# A nanobody against a PemK/MazF family toxin

The starting nanobody sat against the C-terminal helix of its target, a type II toxin-antitoxin system PemK/MazF family toxin from a Marinimicrobia bacterium. All structures and binding outcomes here are computed, and none was tested experimentally.

Target: MNKNYNKWDIVLIKLRRAAKTFKRPALIISPKQYNSEGLVVILPITSRVDTRMKQMDYYITNWKESGLPKPSLVKLRFATISVRIIDKKIGTLHEEDVFNLLNLL

Starting nanobody: QVQLQESGGGLVQAGGSLRLSCTYSGQTSNIVIFGWFRQAPGKERETVATILVADGRTQYADAVKGRFTISRDNAKDTVYLEMNSLKPEDTAVYYCASLLRLSPSDYRVNWGQGTQVTVSS

Co-folded model of the target and the binder:
Amino acid sequence: MNKNYNKWDIVLIKLRRAAKTFKRPALIISPKQYNSEGLVVILPITSRVDTRMKQMDYYITNWKESGLPKPSLVKLRFATISVRIIDKKIGTLHEEDVFNLLNLL
Amino acid sequence: QVQLQESGGGLVQAGGSLRLSCTYSGQTSNIVIFGWFRQAPGKERETVATILVADGRTQYADAVKGRFTISRDNAKDTVYLEMNSLKPEDTAVYYCASLLRLSPSDYRVNWGQGTQVTVSS
């Protein structure tokens, strides 16, 4: 498994809460050349889409083509995580969604 | 470098039509998507329409579906936005933009200067 993730990759990250481990999708936003210390910057992805979407959330138009199993949105809350909590790559954000997301950032 | 030049904006009465043009030039071989965006005073810039270079597939913002059409004429190096049934809410500066893919993970956005569209009631 390649541990060097690229910008725009969609990955599953392993999270622990209350002694349980669960997996959540996240979008890699840090450039590949900055990931050498085993850290990546991500934006969280959630399938909890509703009509009260917050101003900074981005609805992923091409979620299926990007490798997501459900309609999903990107939350514009940057976080730095260890590559060690990444389970696997599940896709890459479709370039149309990259285009639209770059307009928000 | 990619250069984008918009034209065709102006003043039009509600219910009217306009066609915007965006002529592109320079090193355009890496462009993967063209788009039209708009920004009204005091509001954030929003996507209006996009067209994929590879297959011509289009996407539209909900507010413009059925009224606006994006198209591309390769022979004239021009992207168009046909705007019909215009409403005062469509008043904004309209920007042409292109997404270049320089490598699988390296994108660049180039913007035009914008053209004003004003829809009077």
């Amino acid at each position: 498994m390649n541990k060097n993730y690229n910008k725009w990759d969609i990955v599953l990250i392993k999270l622990r809460r209350a002694a349980k481990t669960f997996k959540r999708p996240a979008l890699i936003i840090s450039p590949k050349q900055y990931n050498s210390e085993g850290l990546v910057v991500i934006l969280p992805i959630t399938s909890r889409v509703d009509t009260r979407m917050k101003q900074m959330d981005y609805y992923i138009t091409n979620w299926k083509e990007s490798g997501l199993p459900k309609p999903s949105l990107v939350k514009l809350r940057f976080a730095t995580i260890s590559v060690r909590i990444i389970d696997k790559k599940i896709g890459t954000l479709h370039e149309e969604d990259v285009f639209n997301l770059l307009n928000l950032l | 470098q990619v250069q984008l030049q918009e034209s065709g904006g102006g003043l039009v009465q509600a219910g009217g039509s306009l066609r915007l043009s965006c002529t592109y030039s320079g090193q355009t071989s890496n462009i993967v998507i063209f788009g039209w965006f708009r920004q009204a005073p005091g509001k954030e810039r929003e996507t209006v329409a996009t067209i994929l270079v590879a297959d011509g597939r289009t996407q539209y913002a909900d507010a413009v579906k059925g009224r606006f059409t994006i198209s591309r004429d390769n022979a004239k190096d021009t992207v168009y936005l046909e705007m019909n049934s215009l409403k005062p809410e469509d008043t904004a500066v309209y920007y042409c933009a292109s997404l270049l893919r320089l490598s699988p993970s390296d994108y660049r956005v180039n913007w035009g200067q914008g053209t004003q569209v004003t829809v009077s009631s």

With each chain numbered sequentially, the target's Phe99 lay among binder residues Ile33 (CDR1), Phe37 (framework), Thr50 (CDR2), and Ala97, Leu99 and Val109 (CDR3). In CDR3, Arg101 formed a salt bridge with target Glu95, and Tyr107 rested against target Trp8, Glu95 and Val98. Framework residues Arg45 and Thr47 hydrogen-bonded to target Asn103 and Asn100, respectively.

Each trial mutated the parent, meaning the best design up to that point.

## Trial 1: Ile33Leu and Leu52Arg

Relative to the parent, Ile33Leu and Leu52Arg strengthened the predicted association. Leu33 kept isoleucine's contacts with target Glu95, Glu96 and Phe99. In CDR2, Arg52 only grazed the target, as leucine had, while binder Gln59 gained a hydrogen bond to Glu96. A positive charge near the glutamates may have helped, but neither mutation was tested alone. Both were carried forward.

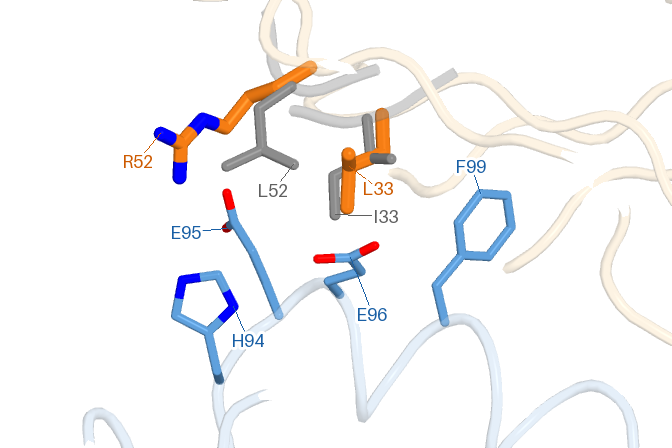
Ile33Leu and Leu52Arg beside target His94, Glu95, Glu96 and Phe99, with old side chains gray, new ones orange and target residues blue. Throughout, dashed lines are the polar contacts of just the one model drawn; the description keeps to bonds found in a majority of the models.

## Trial 2: Leu33Arg

The binder received Leu33Arg, and predicted binding declined. Arg33 kept leucine's contacts and added a salt bridge to target Glu95, but binder Arg57 lost its bonds to target Asn62 and Glu96. Placing a charge against the target's Phe99 ring may have cost more than the bridge returned. Leucine stayed.

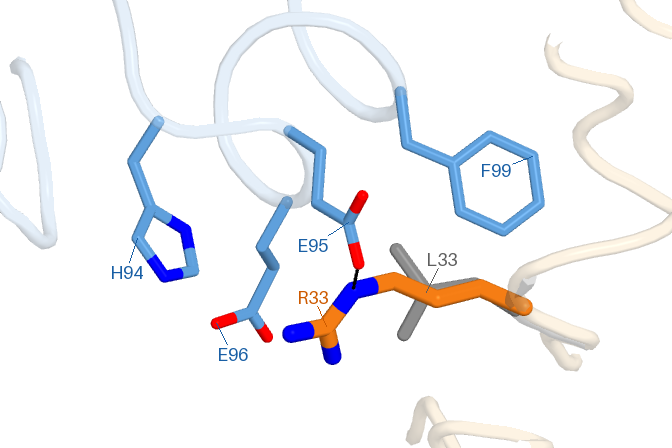
Leu33Arg with target His94, Glu95, Glu96 and Phe99.

## Trial 3: Asn30Ser and Asp55Asn

With Asn30Ser and Asp55Asn, the modelled complex was about as stable as before. Neither position, in CDR1 and CDR2 respectively, held steady contact with the target. Binder Arg52 gained salt bridges to target Glu95 and Glu96, while Arg57 lost its bonds to Asn62 and Glu96, and Gln59 switched from Glu96 to Asn62. These shifts may have cancelled out. The parent was retained.

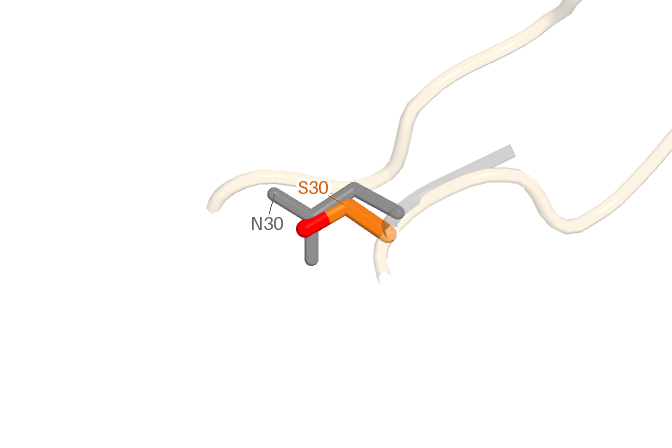
Asn30Ser, with no target residue close enough to draw.

## Trial 4: Ala54Ser and Ser105Gly

With Ala54Ser and Ser105Gly in place, the binder was predicted to outperform the parent. Position 54 in CDR2 stayed clear of the target, and Gly105 in CDR3 kept serine's backbone hydrogen bond to target Trp8. Binder Arg52 and Arg101 gained salt bridges to target Glu96 and Glu95, respectively, and Gln59 moved from Glu96 to Asn62. Glycine may have eased the loop's fit, though the credit could not be divided. Both mutations were kept.

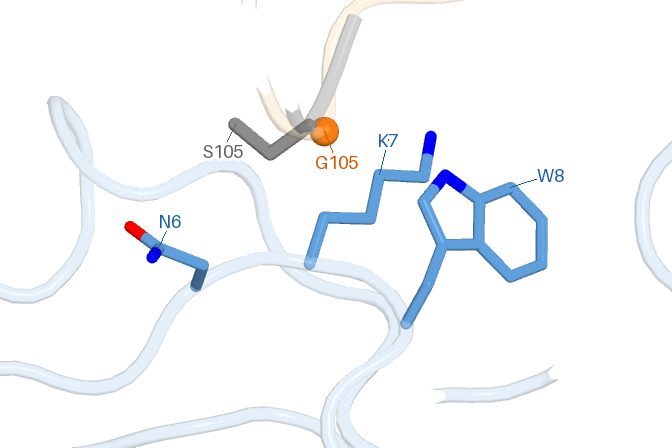
Ser105Gly with target Asn6, Lys7 and Trp8.

## Trial 5: Leu33Phe and Arg101Phe

When it carried Leu33Phe and Arg101Phe, the binder was expected to fall far short of the parent. Phe33 touched the same residues as leucine, but Phe101 gave up the salt bridge to target Glu95 and found no replacement. Binder Arg52 also lost its bridge to target Glu96. Lost charge pairing and crowding at position 33 were both plausible causes. The pair was discarded.

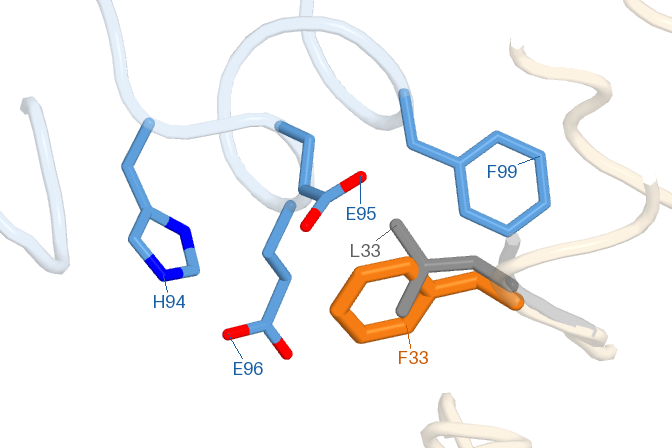
Leu33Phe with target His94, Glu95, Glu96 and Phe99.

## Trial 6: Asn30Ser

Relative to the parent, Asn30Ser left the predicted association essentially unaltered. Neither side chain engaged the target steadily, which suggested that this CDR1 position mattered little to recognition. The parent stood.

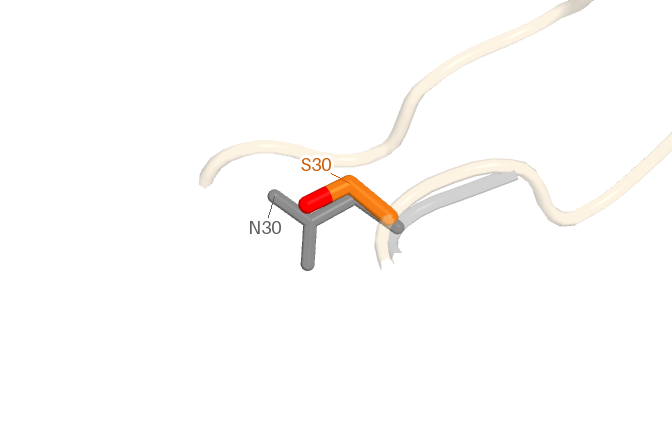
Asn30Ser, with no target residue within drawing range.

## Trial 7: Arg52Lys and Leu99Asn

Arg52Lys and Leu99Asn were introduced, and predicted binding declined steeply. The nanobody adopted a different pose. Lys52 met target Asn103 in place of Glu96, while binder Asn99 still touched target Phe99 but left Glu95 and hydrogen-bonded to Asn100. Making a hydrophobic contact polar may have unseated the binder, although the lysine could have contributed. Neither was kept.

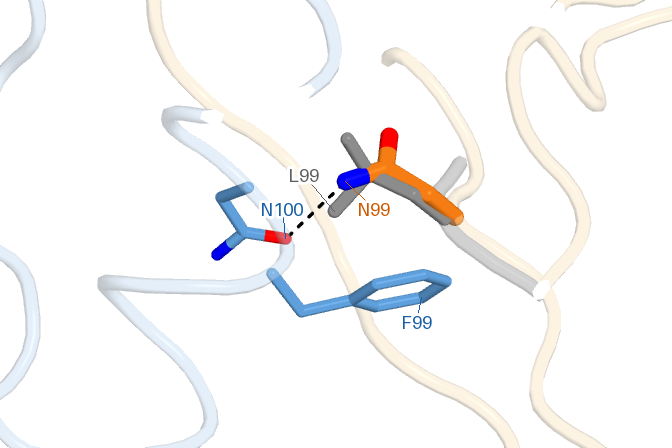
Leu99Asn with target Phe99 and Asn100, the old binder laid onto the new pose.

## Trial 8: Arg101Phe and Gly105Asn

Once the binder acquired Arg101Phe and Gly105Asn, the complex was predicted to be far less stable. No reliable placement emerged, so the fate of the parent's bonds from these positions to target Glu95 and Trp8 could not be read. The recurrence of Arg101Phe in a poor design cast suspicion on it without isolating it. The parent remained.

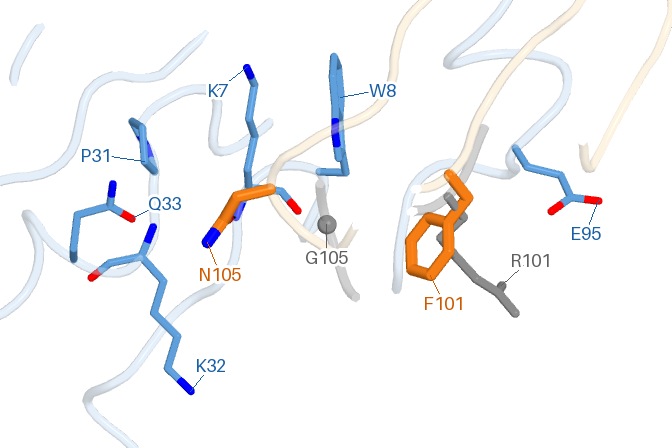
Gly105Asn and Arg101Phe with target Lys7, Trp8, Pro31, Lys32, Gln33 and Glu95.

## Trial 9: Arg57Leu and Tyr107Trp

With Arg57Leu and Tyr107Trp in place, the binder badly underperformed the parent in the prediction, and its position was uncertain. In the parent, Arg57 of CDR2 had bonded to target Asn62 and Glu65, while Tyr107 lay against Trp8 and Val98 and hydrogen-bonded to Glu95. Leucine lacks the charge, and tryptophan is bulkier and lacks the hydroxyl, so either could have been responsible. Both were dropped.

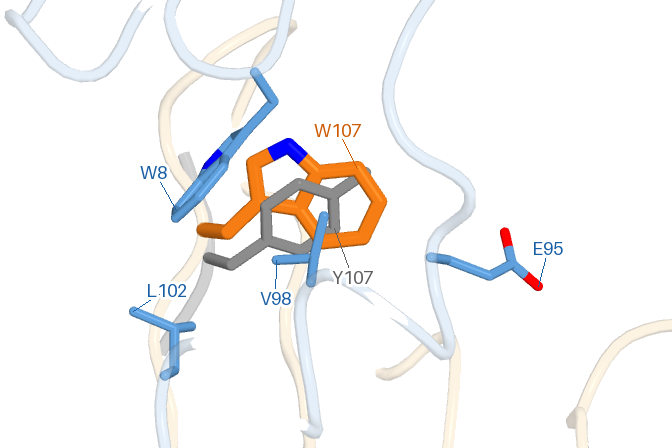
Tyr107Trp with target Trp8, Glu95, Val98 and Leu102.

## Trial 10: Leu33Ile and Gly105Ser

With Leu33Ile and Gly105Ser included, the binder was expected to trail the parent by a wide margin. Both restored starting residues and preserved the local contacts, although binder Arg52 lost its salt bridge to target Glu96. The contacts explained little of so large a decline, but at least one of Leu33 and Gly105 appeared to matter. Both stayed.

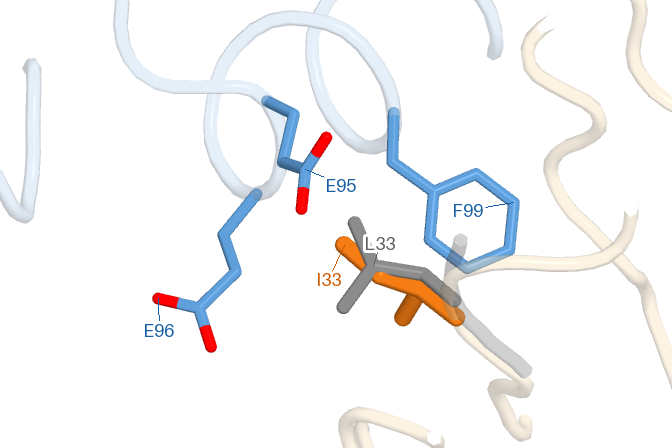
Leu33Ile with target Glu95, Glu96 and Phe99.

## Trial 11: Pro104Ser

Relative to the parent, Pro104Ser made little difference to the predicted association. Neither residue made steady target contact, but the CDR3 bonds rearranged. Binder Asp106 engaged target Lys7 and Trp8, while Gly105 lost its bond to Trp8, and Arg101 and Tyr107 lost theirs to Glu95. One set of polar contacts apparently substituted for another. Proline was retained.

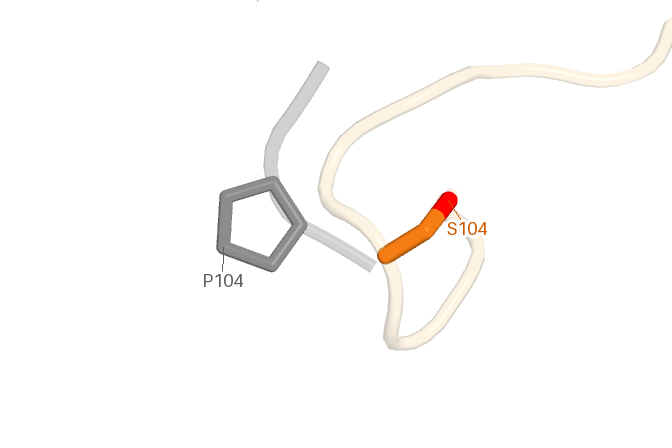
Pro104Ser, with the old binder laid onto the new pose and no target residue near enough to draw.

## Trial 12: Arg57Asn and Leu99Asn

The binder was given Arg57Asn and Leu99Asn, and predicted binding fell sharply. Asn57 lost arginine's bonds to target Asn62 and Glu65. As in trial 7, the pose changed and binder Asn99 hydrogen-bonded to target Asn100. The repetition suggested that leucine helped hold the binder in register, though Leu99Asn was never tested alone. The pair was rejected.

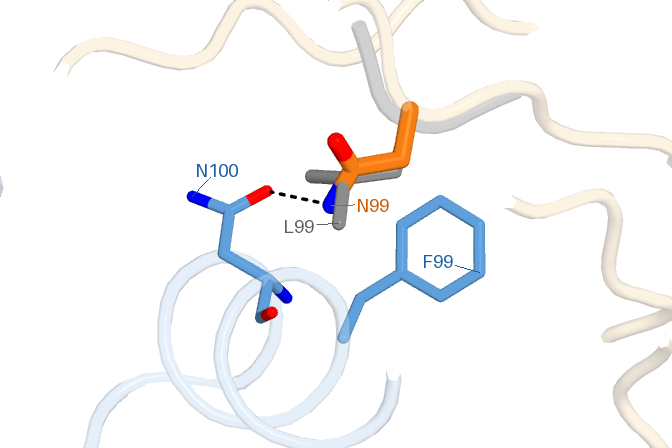
Leu99Asn with target Phe99 and Asn100, the old binder superimposed on the new pose.

## Trial 13: Leu33Ala and Arg108Ile

With Leu33Ala and Arg108Ile, the modelled complex was much less stable. Ala33 still reached target Phe99 but no longer Glu95 or Glu96, and binder Arg52 and Tyr107 lost bonds to those glutamates. Position 108 in CDR3 had no steady contact either way. Alanine probably left a gap, although losing a positive charge may also have hurt. Neither was adopted.

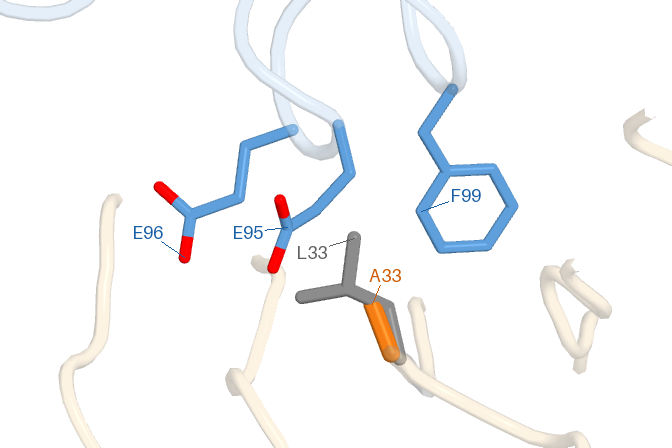
Leu33Ala with target Glu95, Glu96 and Phe99.

## Trial 14: Asp55Asn

With Asp55Asn in place, the binder was predicted to outperform the parent. Position 55 still made no steady target contact, but binder Arg52 now bridged target Glu95 as well as Glu96. Removing a nearby negative charge may have freed the arginine or reduced repulsion from the glutamates. The same bridge had appeared in trial 3 without net benefit, so the gain seemed to depend on the surrounding sequence. Asp55Asn was carried forward.

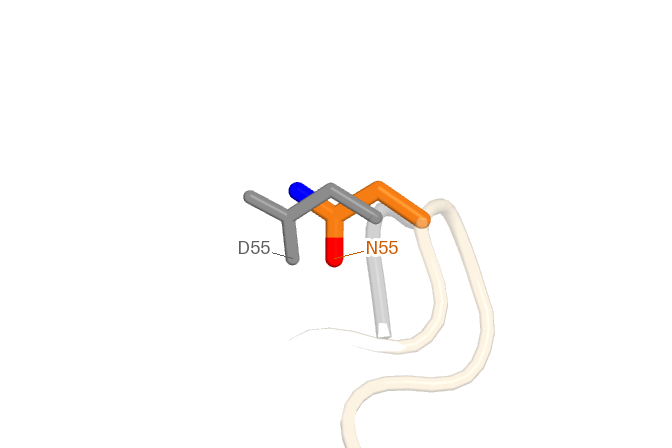
Asp55Asn, with no target residue close enough to show.

## Trial 15: Val32His and Ser98Phe

When it included Val32His and Ser98Phe, the binder was expected to do far worse than the parent. In CDR1, His32 hydrogen-bonded to target Glu95, which valine had only brushed. In CDR3, Phe98 scarcely met target Phe99, like serine before it. The contacts did not explain the decline, though the larger side chains may have strained the loops. The parent was unchanged.

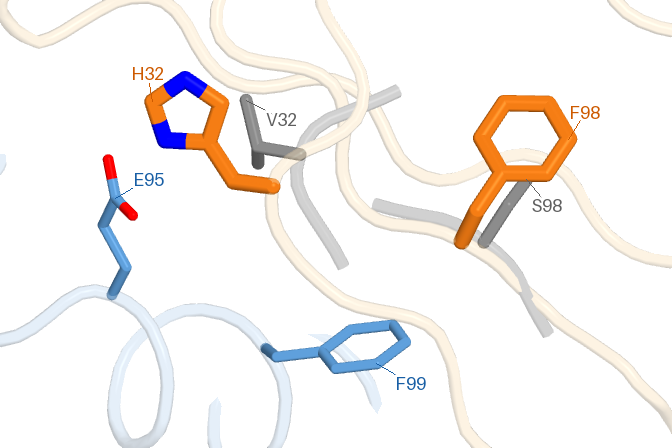
Val32His and Ser98Phe with target Glu95 and Phe99.

## Trial 16: Arg52Pro and Val109Pro

Relative to the parent, Arg52Pro and Val109Pro greatly weakened the predicted association. Pro52 could not form arginine's salt bridges, and Pro109 kept contact with target Leu102 but lost Phe99. Binder Thr50 also left Phe99, and Arg101 and Tyr107 lost their bonds to Glu95. Either proline may have distorted the backbone as well. Both were discarded.

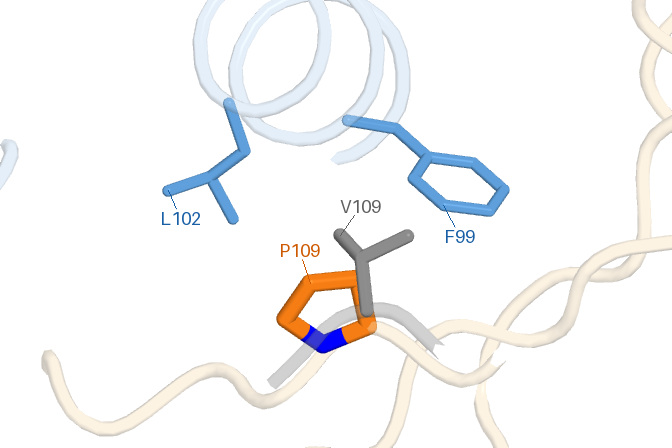
Val109Pro with target Phe99 and Leu102.

## The final design

The best design came from trial 14 and carried Ile33Leu, Leu52Arg, Ala54Ser, Asp55Asn and Ser105Gly. It was predicted to bind far better than the start, with a confidently modelled interface.

Final nanobody: QVQLQESGGGLVQAGGSLRLSCTYSGQTSNIVLFGWFRQAPGKERETVATIRVSNGRTQYADAVKGRFTISRDNAKDTVYLEMNSLKPEDTAVYYCASLLRLSPGDYRVNWGQGTQVTVSS

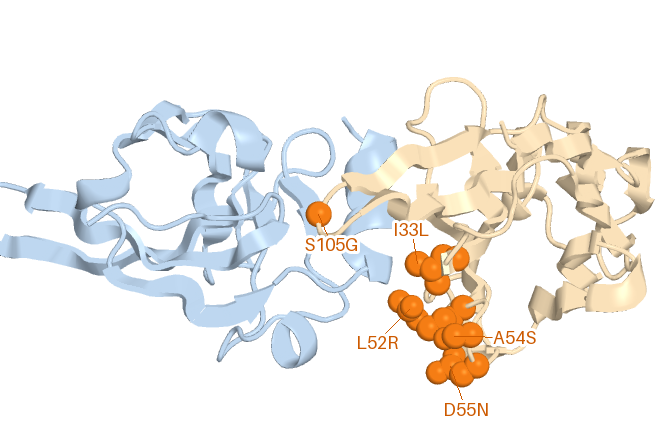
The final complex, with the target pale blue, the binder pale orange and side chains that differ from the start as orange spheres.

## What the target wants

The predictions favored a largely hydrophobic cradle for target Phe99, built from binder Leu33, Phe37, Thr50, Ala97, Leu99 and Val109. Around it, they favored arginines at binder positions 52 and 101 facing target Glu95 and Glu96, with a neutral residue at 55. Tyr107 and the Gly105 backbone engaged target Trp8, while framework Arg45 and Thr47, never varied, supplied hydrogen bonds to target Asn103 and Asn100.

The clearest thing to avoid was arginine at binder position 33. Mutations tested only in pairs also argued against other replacements of Leu33, a polar residue at 99, phenylalanine at 101, prolines at 52 and 109, and added bulk at 32, 98 or 107. Positions 30 and 104 tolerated serine. Overall, the predictions favored close-fitting nonpolar side chains at the centre of the interface and complementary charge at its rim.